The target is mitochondrial glutaredoxin-2.

Target sequence: MGNQSSSDPEQLSMSKEFVEATIRDNKVVVFSKTYCPYCKMAKQQLNKYKGKYKEEPLIIEIENRKDCEQIQAILGKITGGRTVPRVFINGKCIGGGSETKAAEDSGQLKVMLSDAGAI

Starting minibinder sequence: NDRRLVRQLTAVERQIQAGPTPAAVRRFEALMRRLAGPGWRSEDLDLYLAGRVHDLDDVRAFVAFYYHQFMEAYRRQ

Structure prediction before any mutation:
Amino acid sequence: MGNQSSSDPEQLSMSKEFVEATIRDNKVVVFSKTYCPYCKMAKQQLNKYKGKYKEEPLIIEIENRKDCEQIQAILGKITGGRTVPRVFINGKCIGGGSETKAAEDSGQLKVMLSDAGAI
Amino acid sequence: NDRRLVRQLTAVERQIQAGPTPAAVRRFEALMRRLAGPGWRSEDLDLYLAGRVHDLDDVRAFVAFYYHQFMEAYRRQ
């Protein structure tokens, strides 16, 4: 039994549905890898609102998924960047770790989270 | 002395952005240990060197993170 390749149309379709549904159905989503320092940075900013969340951020760690490459390809198509983290609030990509930190530093992250109803 | 090491760090960071290799990453880590101290660690780069990270764009992002974090602190001196 071989691993499914990144070019398998059925796997890509399933991964696309997963990514799209995850973004649509959750107020805050982070596609992440546990060891990635920018992912840790994004999580650190979002964790500043721990205890205030009405809906906790959904963290999707992708490094051990069989469809990791497909998820990154899909994220690249929909956001212009395939690297993690990719952070979504209310269905809109706000960028990666640097952009999340910049939003926090400017006070905009709180506004985005509040407007989404996440806090 | 630090200025020479920082020029070397910048050069190897540029090399890695153009194309990550294990040798360039090892050199980046060695320079970081000389500049930031022998206890400086990078779990993610170590995973790459161990063959556990395959996406080279991830490696570029890891190096960019550590380089910019260091340069921000260095410029404050």

Every structure and binding outcome described here is a computational prediction, and none has been measured.

The first design makes the mutation L47->T in helix 3 of the binder and is predicted to bind much worse than the starting sequence, which serves as the reference until a variant betters it. L47 rests against Y35, in a loop of the target, and with threonine the binder cannot be placed reliably. The shorter, more polar side chain probably fails to cover the tyrosine ring as leucine does.

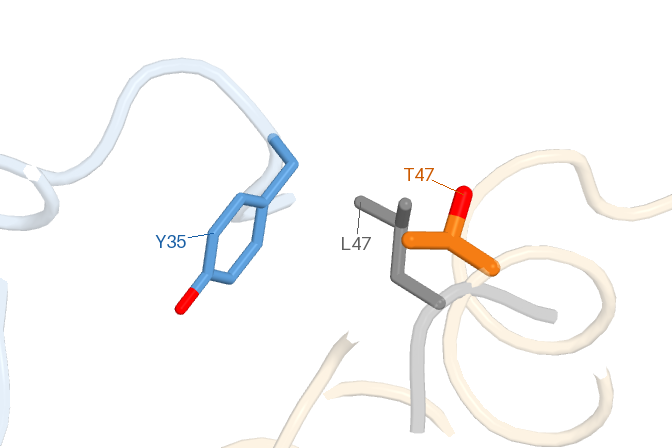
L47->T beside target Y35, with the old side chain in gray, the new one in orange and the target in blue. These views use one predicted model apiece and draw its polar contacts as dashes; the text goes by what most predictions agree on, which may be fewer bonds.

With D44->F, also in helix 3, computed binding goes down sharply. The binder's aspartate lies against target P37, while the phenylalanine variant has no well-defined position on the target. A large, rigid ring may need more room than this spot offers.

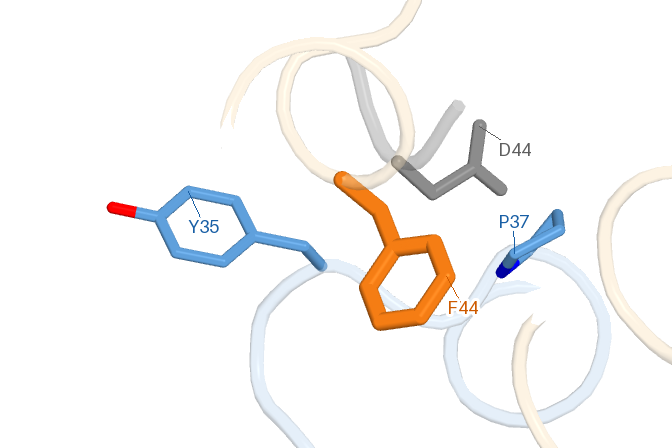
D44->F with target Y35 and P37.

In helix 4, F62->H is predicted to impair binding. The binder's F62 spans target Y35, C36 and P37, a largely nonpolar stretch. The histidine complex is too uncertain for its contacts to be read, but a polar ring of nearly the same bulk plausibly makes a poorer match for that surface.

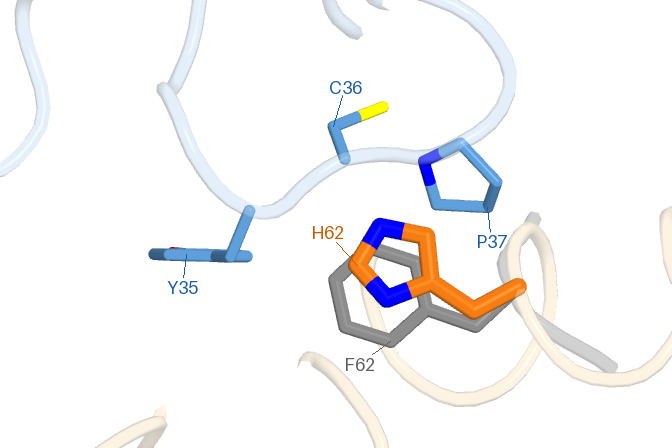
F62->H next to target Y35, C36 and P37.

One turn further along helix 4, F65->Y gives a design that is predicted to bind worse. F65 sits on a hydrophobic patch formed by P37, Y38 and M41 of a target helix, and the variant yields no dependable bound arrangement. Tyrosine differs only by a hydroxyl, which suggests that the patch does not readily accept the added length or polarity.

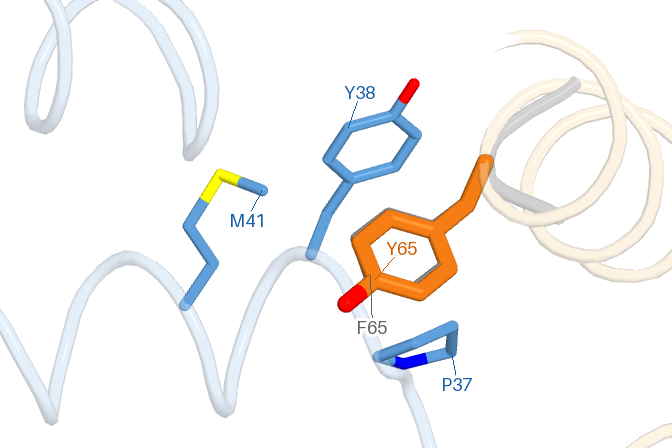
F65->Y at target P37, Y38 and M41.

The charge reversal D58->K, in helix 4, is predicted to impair binding severely. The binder's D58 lies against target K33 and forms a salt bridge with it. Lysine would remove that pairing and bring like charges together. This is a likely cause, although the variant's placement is too uncertain to show it.

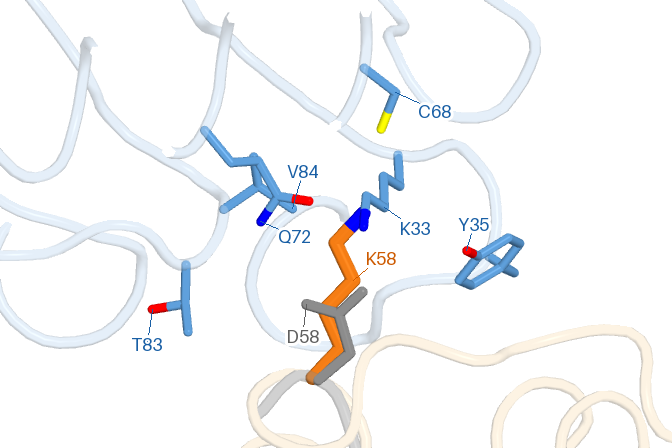
D58->K laid onto the reference pose, with target K33, Y35, C68, Q72, T83 and V84.

With D44->A in helix 3, computed binding goes up by a large margin. Where aspartate presses against target P37, alanine only grazes Y35 and P37, so added contact does not account for the gain. More likely, the mutation relieves crowding or avoids the cost of stripping water from a carboxylate beside nonpolar rings. A preference for a small residue also fits the phenylalanine result. This design becomes the reference.

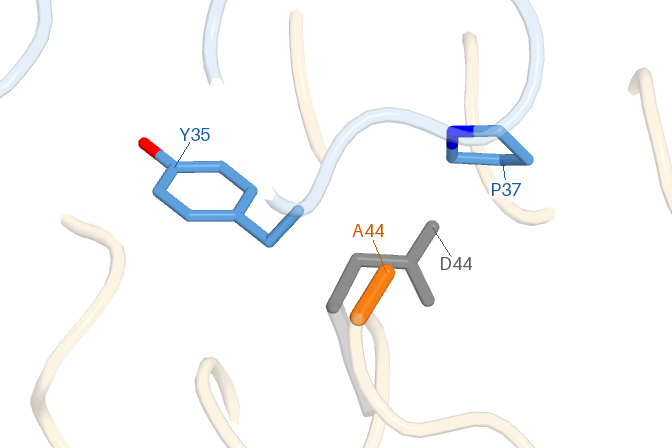
D44->A with target Y35 and P37.

F65->Y, now made alongside A44, is predicted to impair binding greatly. The tyrosine covers the same target residues as phenylalanine, namely P37, Y38 and M41, so no lost partner explains the drop. The result points the same way in both backgrounds, supporting the inference that a hydroxyl is costly on this patch.

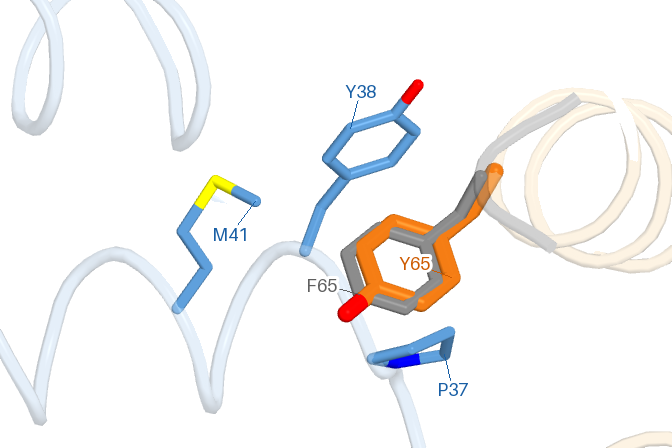
F65->Y in the A44 background, with target P37, Y38 and M41.

The design carrying F62->W is predicted to bind much worse than the reference. Tryptophan keeps contact with target Y35 and P37 but loses C36, while binder E43 comes to rest on Y35. The larger ring system may be hard to fit against this stretch of the target, and the extra E43 contact does not make up for it.

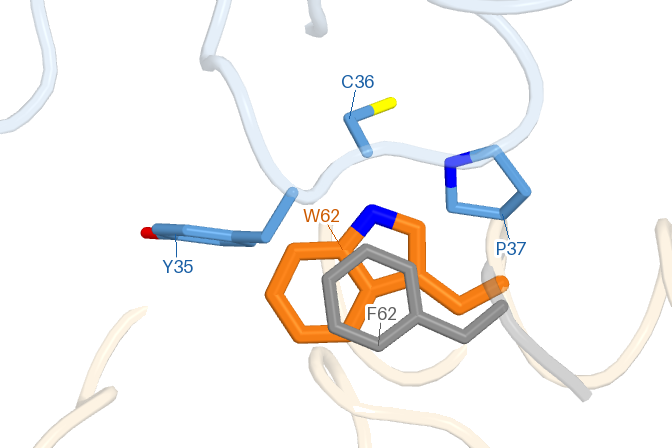
F62->W next to target Y35, C36 and P37.

V53->W changes the binder loop between helices 3 and 4, and computed binding falls steeply. Both valine and tryptophan lie against target Y35, and binder A44 also settles onto that ring in the variant. These contacts do not explain the loss. One possibility is that the loop accommodates a compact side chain more easily than a bulky indole.

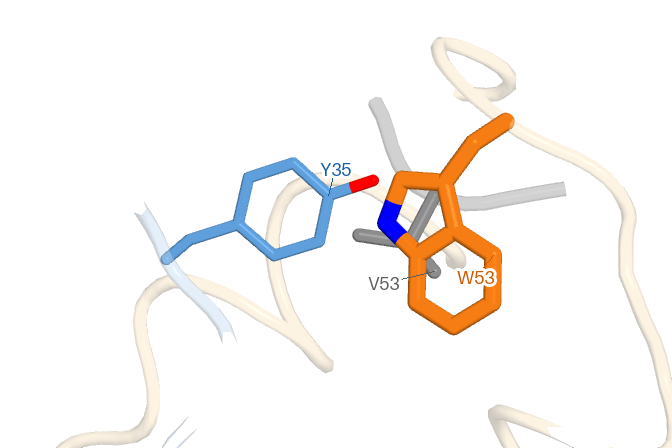
V53->W beside target Y35.

In helix 1 of the binder, E13->Y is predicted to impair binding. Neither glutamate nor tyrosine makes a lasting contact with the target, so the interface offers no direct explanation. An effect on the binder's own fold or overall charge is conceivable.

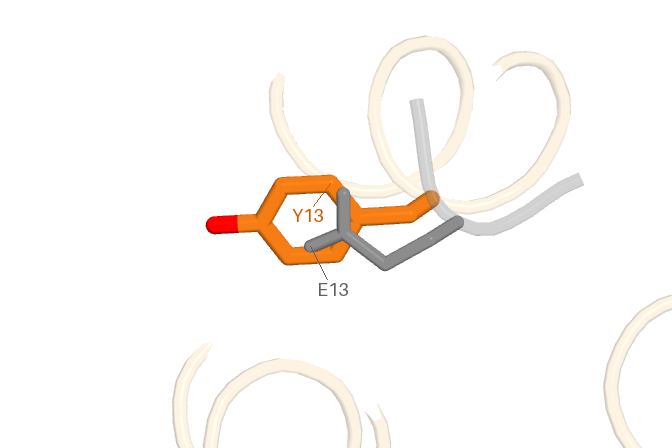
E13->Y, with no target residue close enough to be drawn.

Computed binding goes down markedly with A61->R in helix 4. Alanine just brushes target Y38, whereas arginine forms a salt bridge with target E17 and the binder shifts on the target. The long, charged side chain probably cannot fit the original arrangement, and the new salt bridge seems too little to repay the displacement.

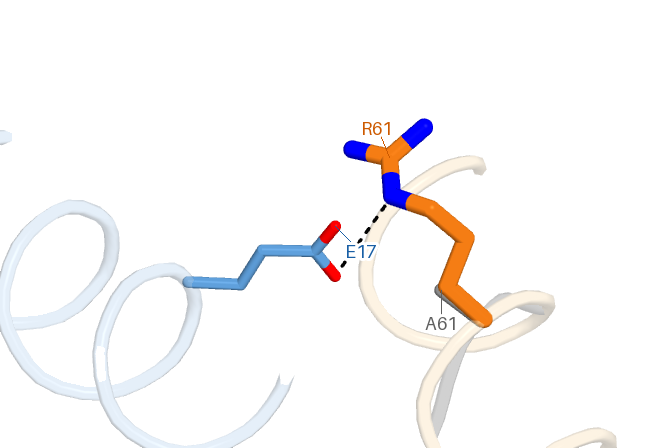
A61->R and target E17, with the old binder laid onto the new pose.

A44->L gives a design that is predicted to bind far worse. Alanine makes only glancing contact with target Y35 and P37, and with leucine the binder no longer has a reliable placement. Leucine is uncharged and well suited to helices, so the result points to size as a constraint at position 44, in line with phenylalanine.

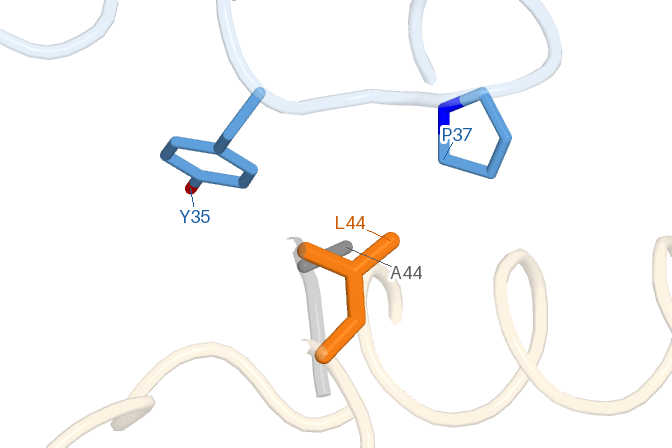
A44->L with target Y35 and P37.

The mutation L47->Y is predicted to impair binding. The new tyrosine lies against target Y35 just as leucine does, so the contacts alone leave the difference unexplained. Taken with the threonine result, it suggests that this position suits a medium-sized aliphatic side chain, long enough to reach the ring and free of a polar group.

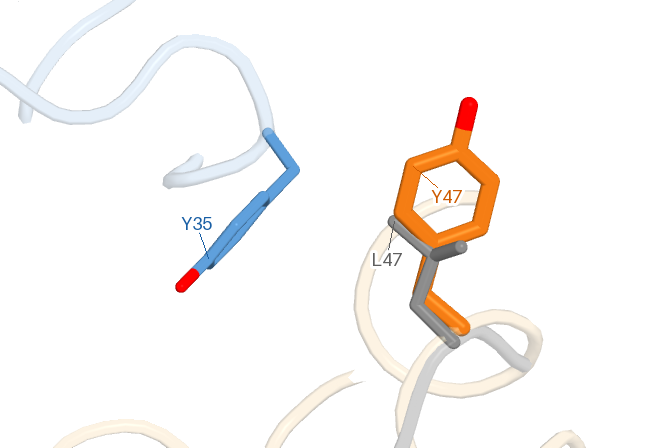
L47->Y beside target Y35.

The mutation A61->S is predicted to improve binding. Serine keeps alanine's light touch on target Y38 and also skims V84. Elsewhere, binder E43 and A44 settle against target Y35, and binder D58 gains a hydrogen bond to target Q72. Since serine itself makes so little contact, the benefit may come from a subtle reseating of its neighbours, without the displacement seen with arginine. The reference now carries D44->A/A61->S.

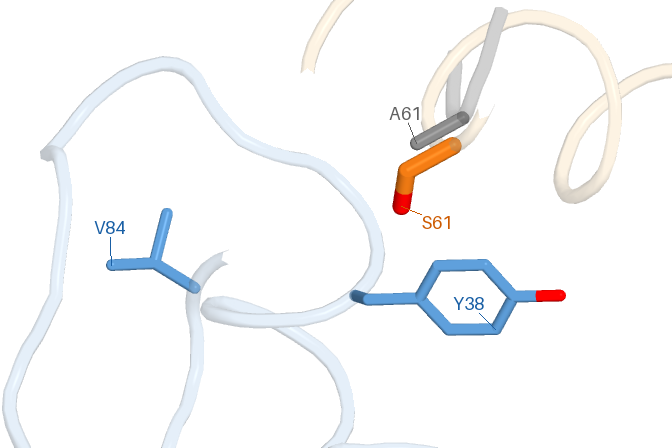
A61->S with target Y38 and V84.

With F62->A, computed binding goes up. Alanine keeps the contact with target P37 and gives up those with Y35 and C36. Binder D58 now lies against target K33 and hydrogen bonds to Y35 in place of Q72, while binder D55 moves its salt bridge from target R82 to K33. Removing the ring plausibly lets these acidic residues gather around K33 and Y35, which histidine and tryptophan, both bulky, would not allow. The mutation joins the reference.

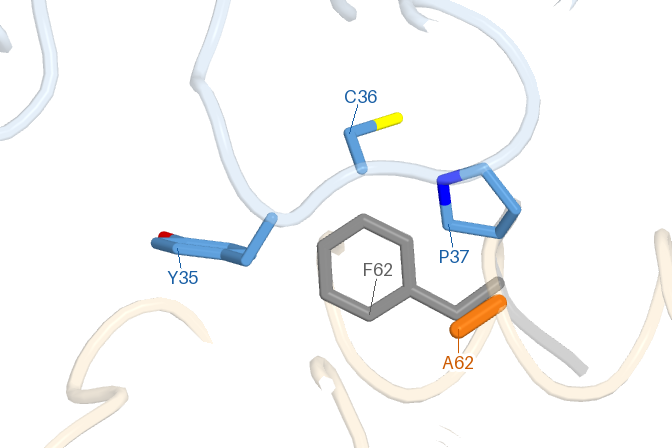
F62->A next to target Y35, C36 and P37.

Made on this reference, A44->M produces a design that is predicted to bind worse. Methionine rests on target Y35, as alanine does, but neighbouring binder E43 loses its contact with that ring. The longer side chain seems to crowd the site. Its flexibility may explain why the penalty is milder than for leucine or phenylalanine, though those mutations are made in other backgrounds. Alanine stays.

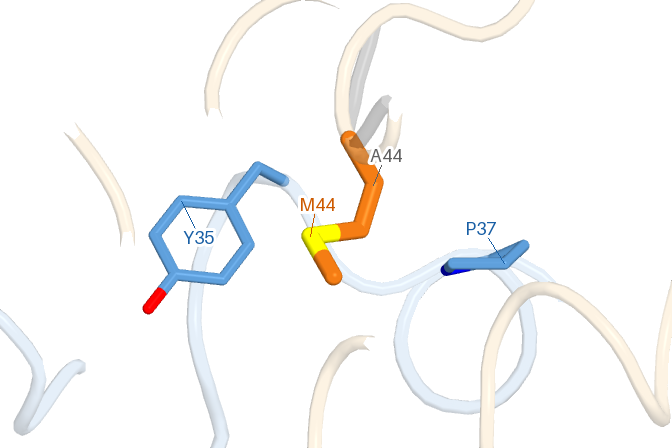
A44->M with target Y35 and P37.

The best design overall carries D44->A/A61->S/F62->A. It is predicted to bind much better than the starting sequence, and its interface is modelled with confidence.

Final sequence: NDRRLVRQLTAVERQIQAGPTPAAVRRFEALMRRLAGPGWRSEALDLYLAGRVHDLDDVRSAVAFYYHQFMEAYRRQ

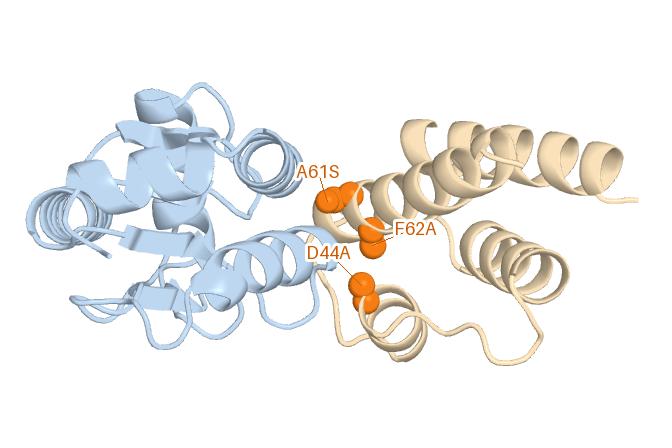
The whole final complex, with the target in pale blue, the binder in pale orange and the side chains of D44->A/A61->S/F62->A as orange spheres.

The predictions favor a binder that surrounds target Y35 and covers the adjoining helical patch of P37, Y38 and M41. Binder E43, A44, L47, V53 and D58 all meet Y35. Aliphatic side chains of moderate size suit positions 47 and 53, where leucine is preferred to threonine or tyrosine, and valine to tryptophan. On the helical patch, binder A62 and Y66 rest on P37, and F65 reaches across P37, Y38 and M41. Position 65 favors a plain phenyl ring without a hydroxyl.

Around this core, the modelled interface pairs acidic binder residues with target lysines: E43 with K40, and D55 and D58 with K33. D58 also hydrogen bonds to target Y35, and reversing its charge is strongly disfavored. The roles of binder E43, D55 and Y66 rest on modelled contacts alone, since no design mutates them.

At binder positions 44, 61 and 62, the predictions favor small side chains: alanine, serine and alanine respectively. They argue against aspartate or a large hydrophobic residue at 44, arginine at 61 and an aromatic ring at 62. Extra bulk at these positions lowers computed binding even when it brings a new contact, probably because the surrounding residues need room to settle onto the target.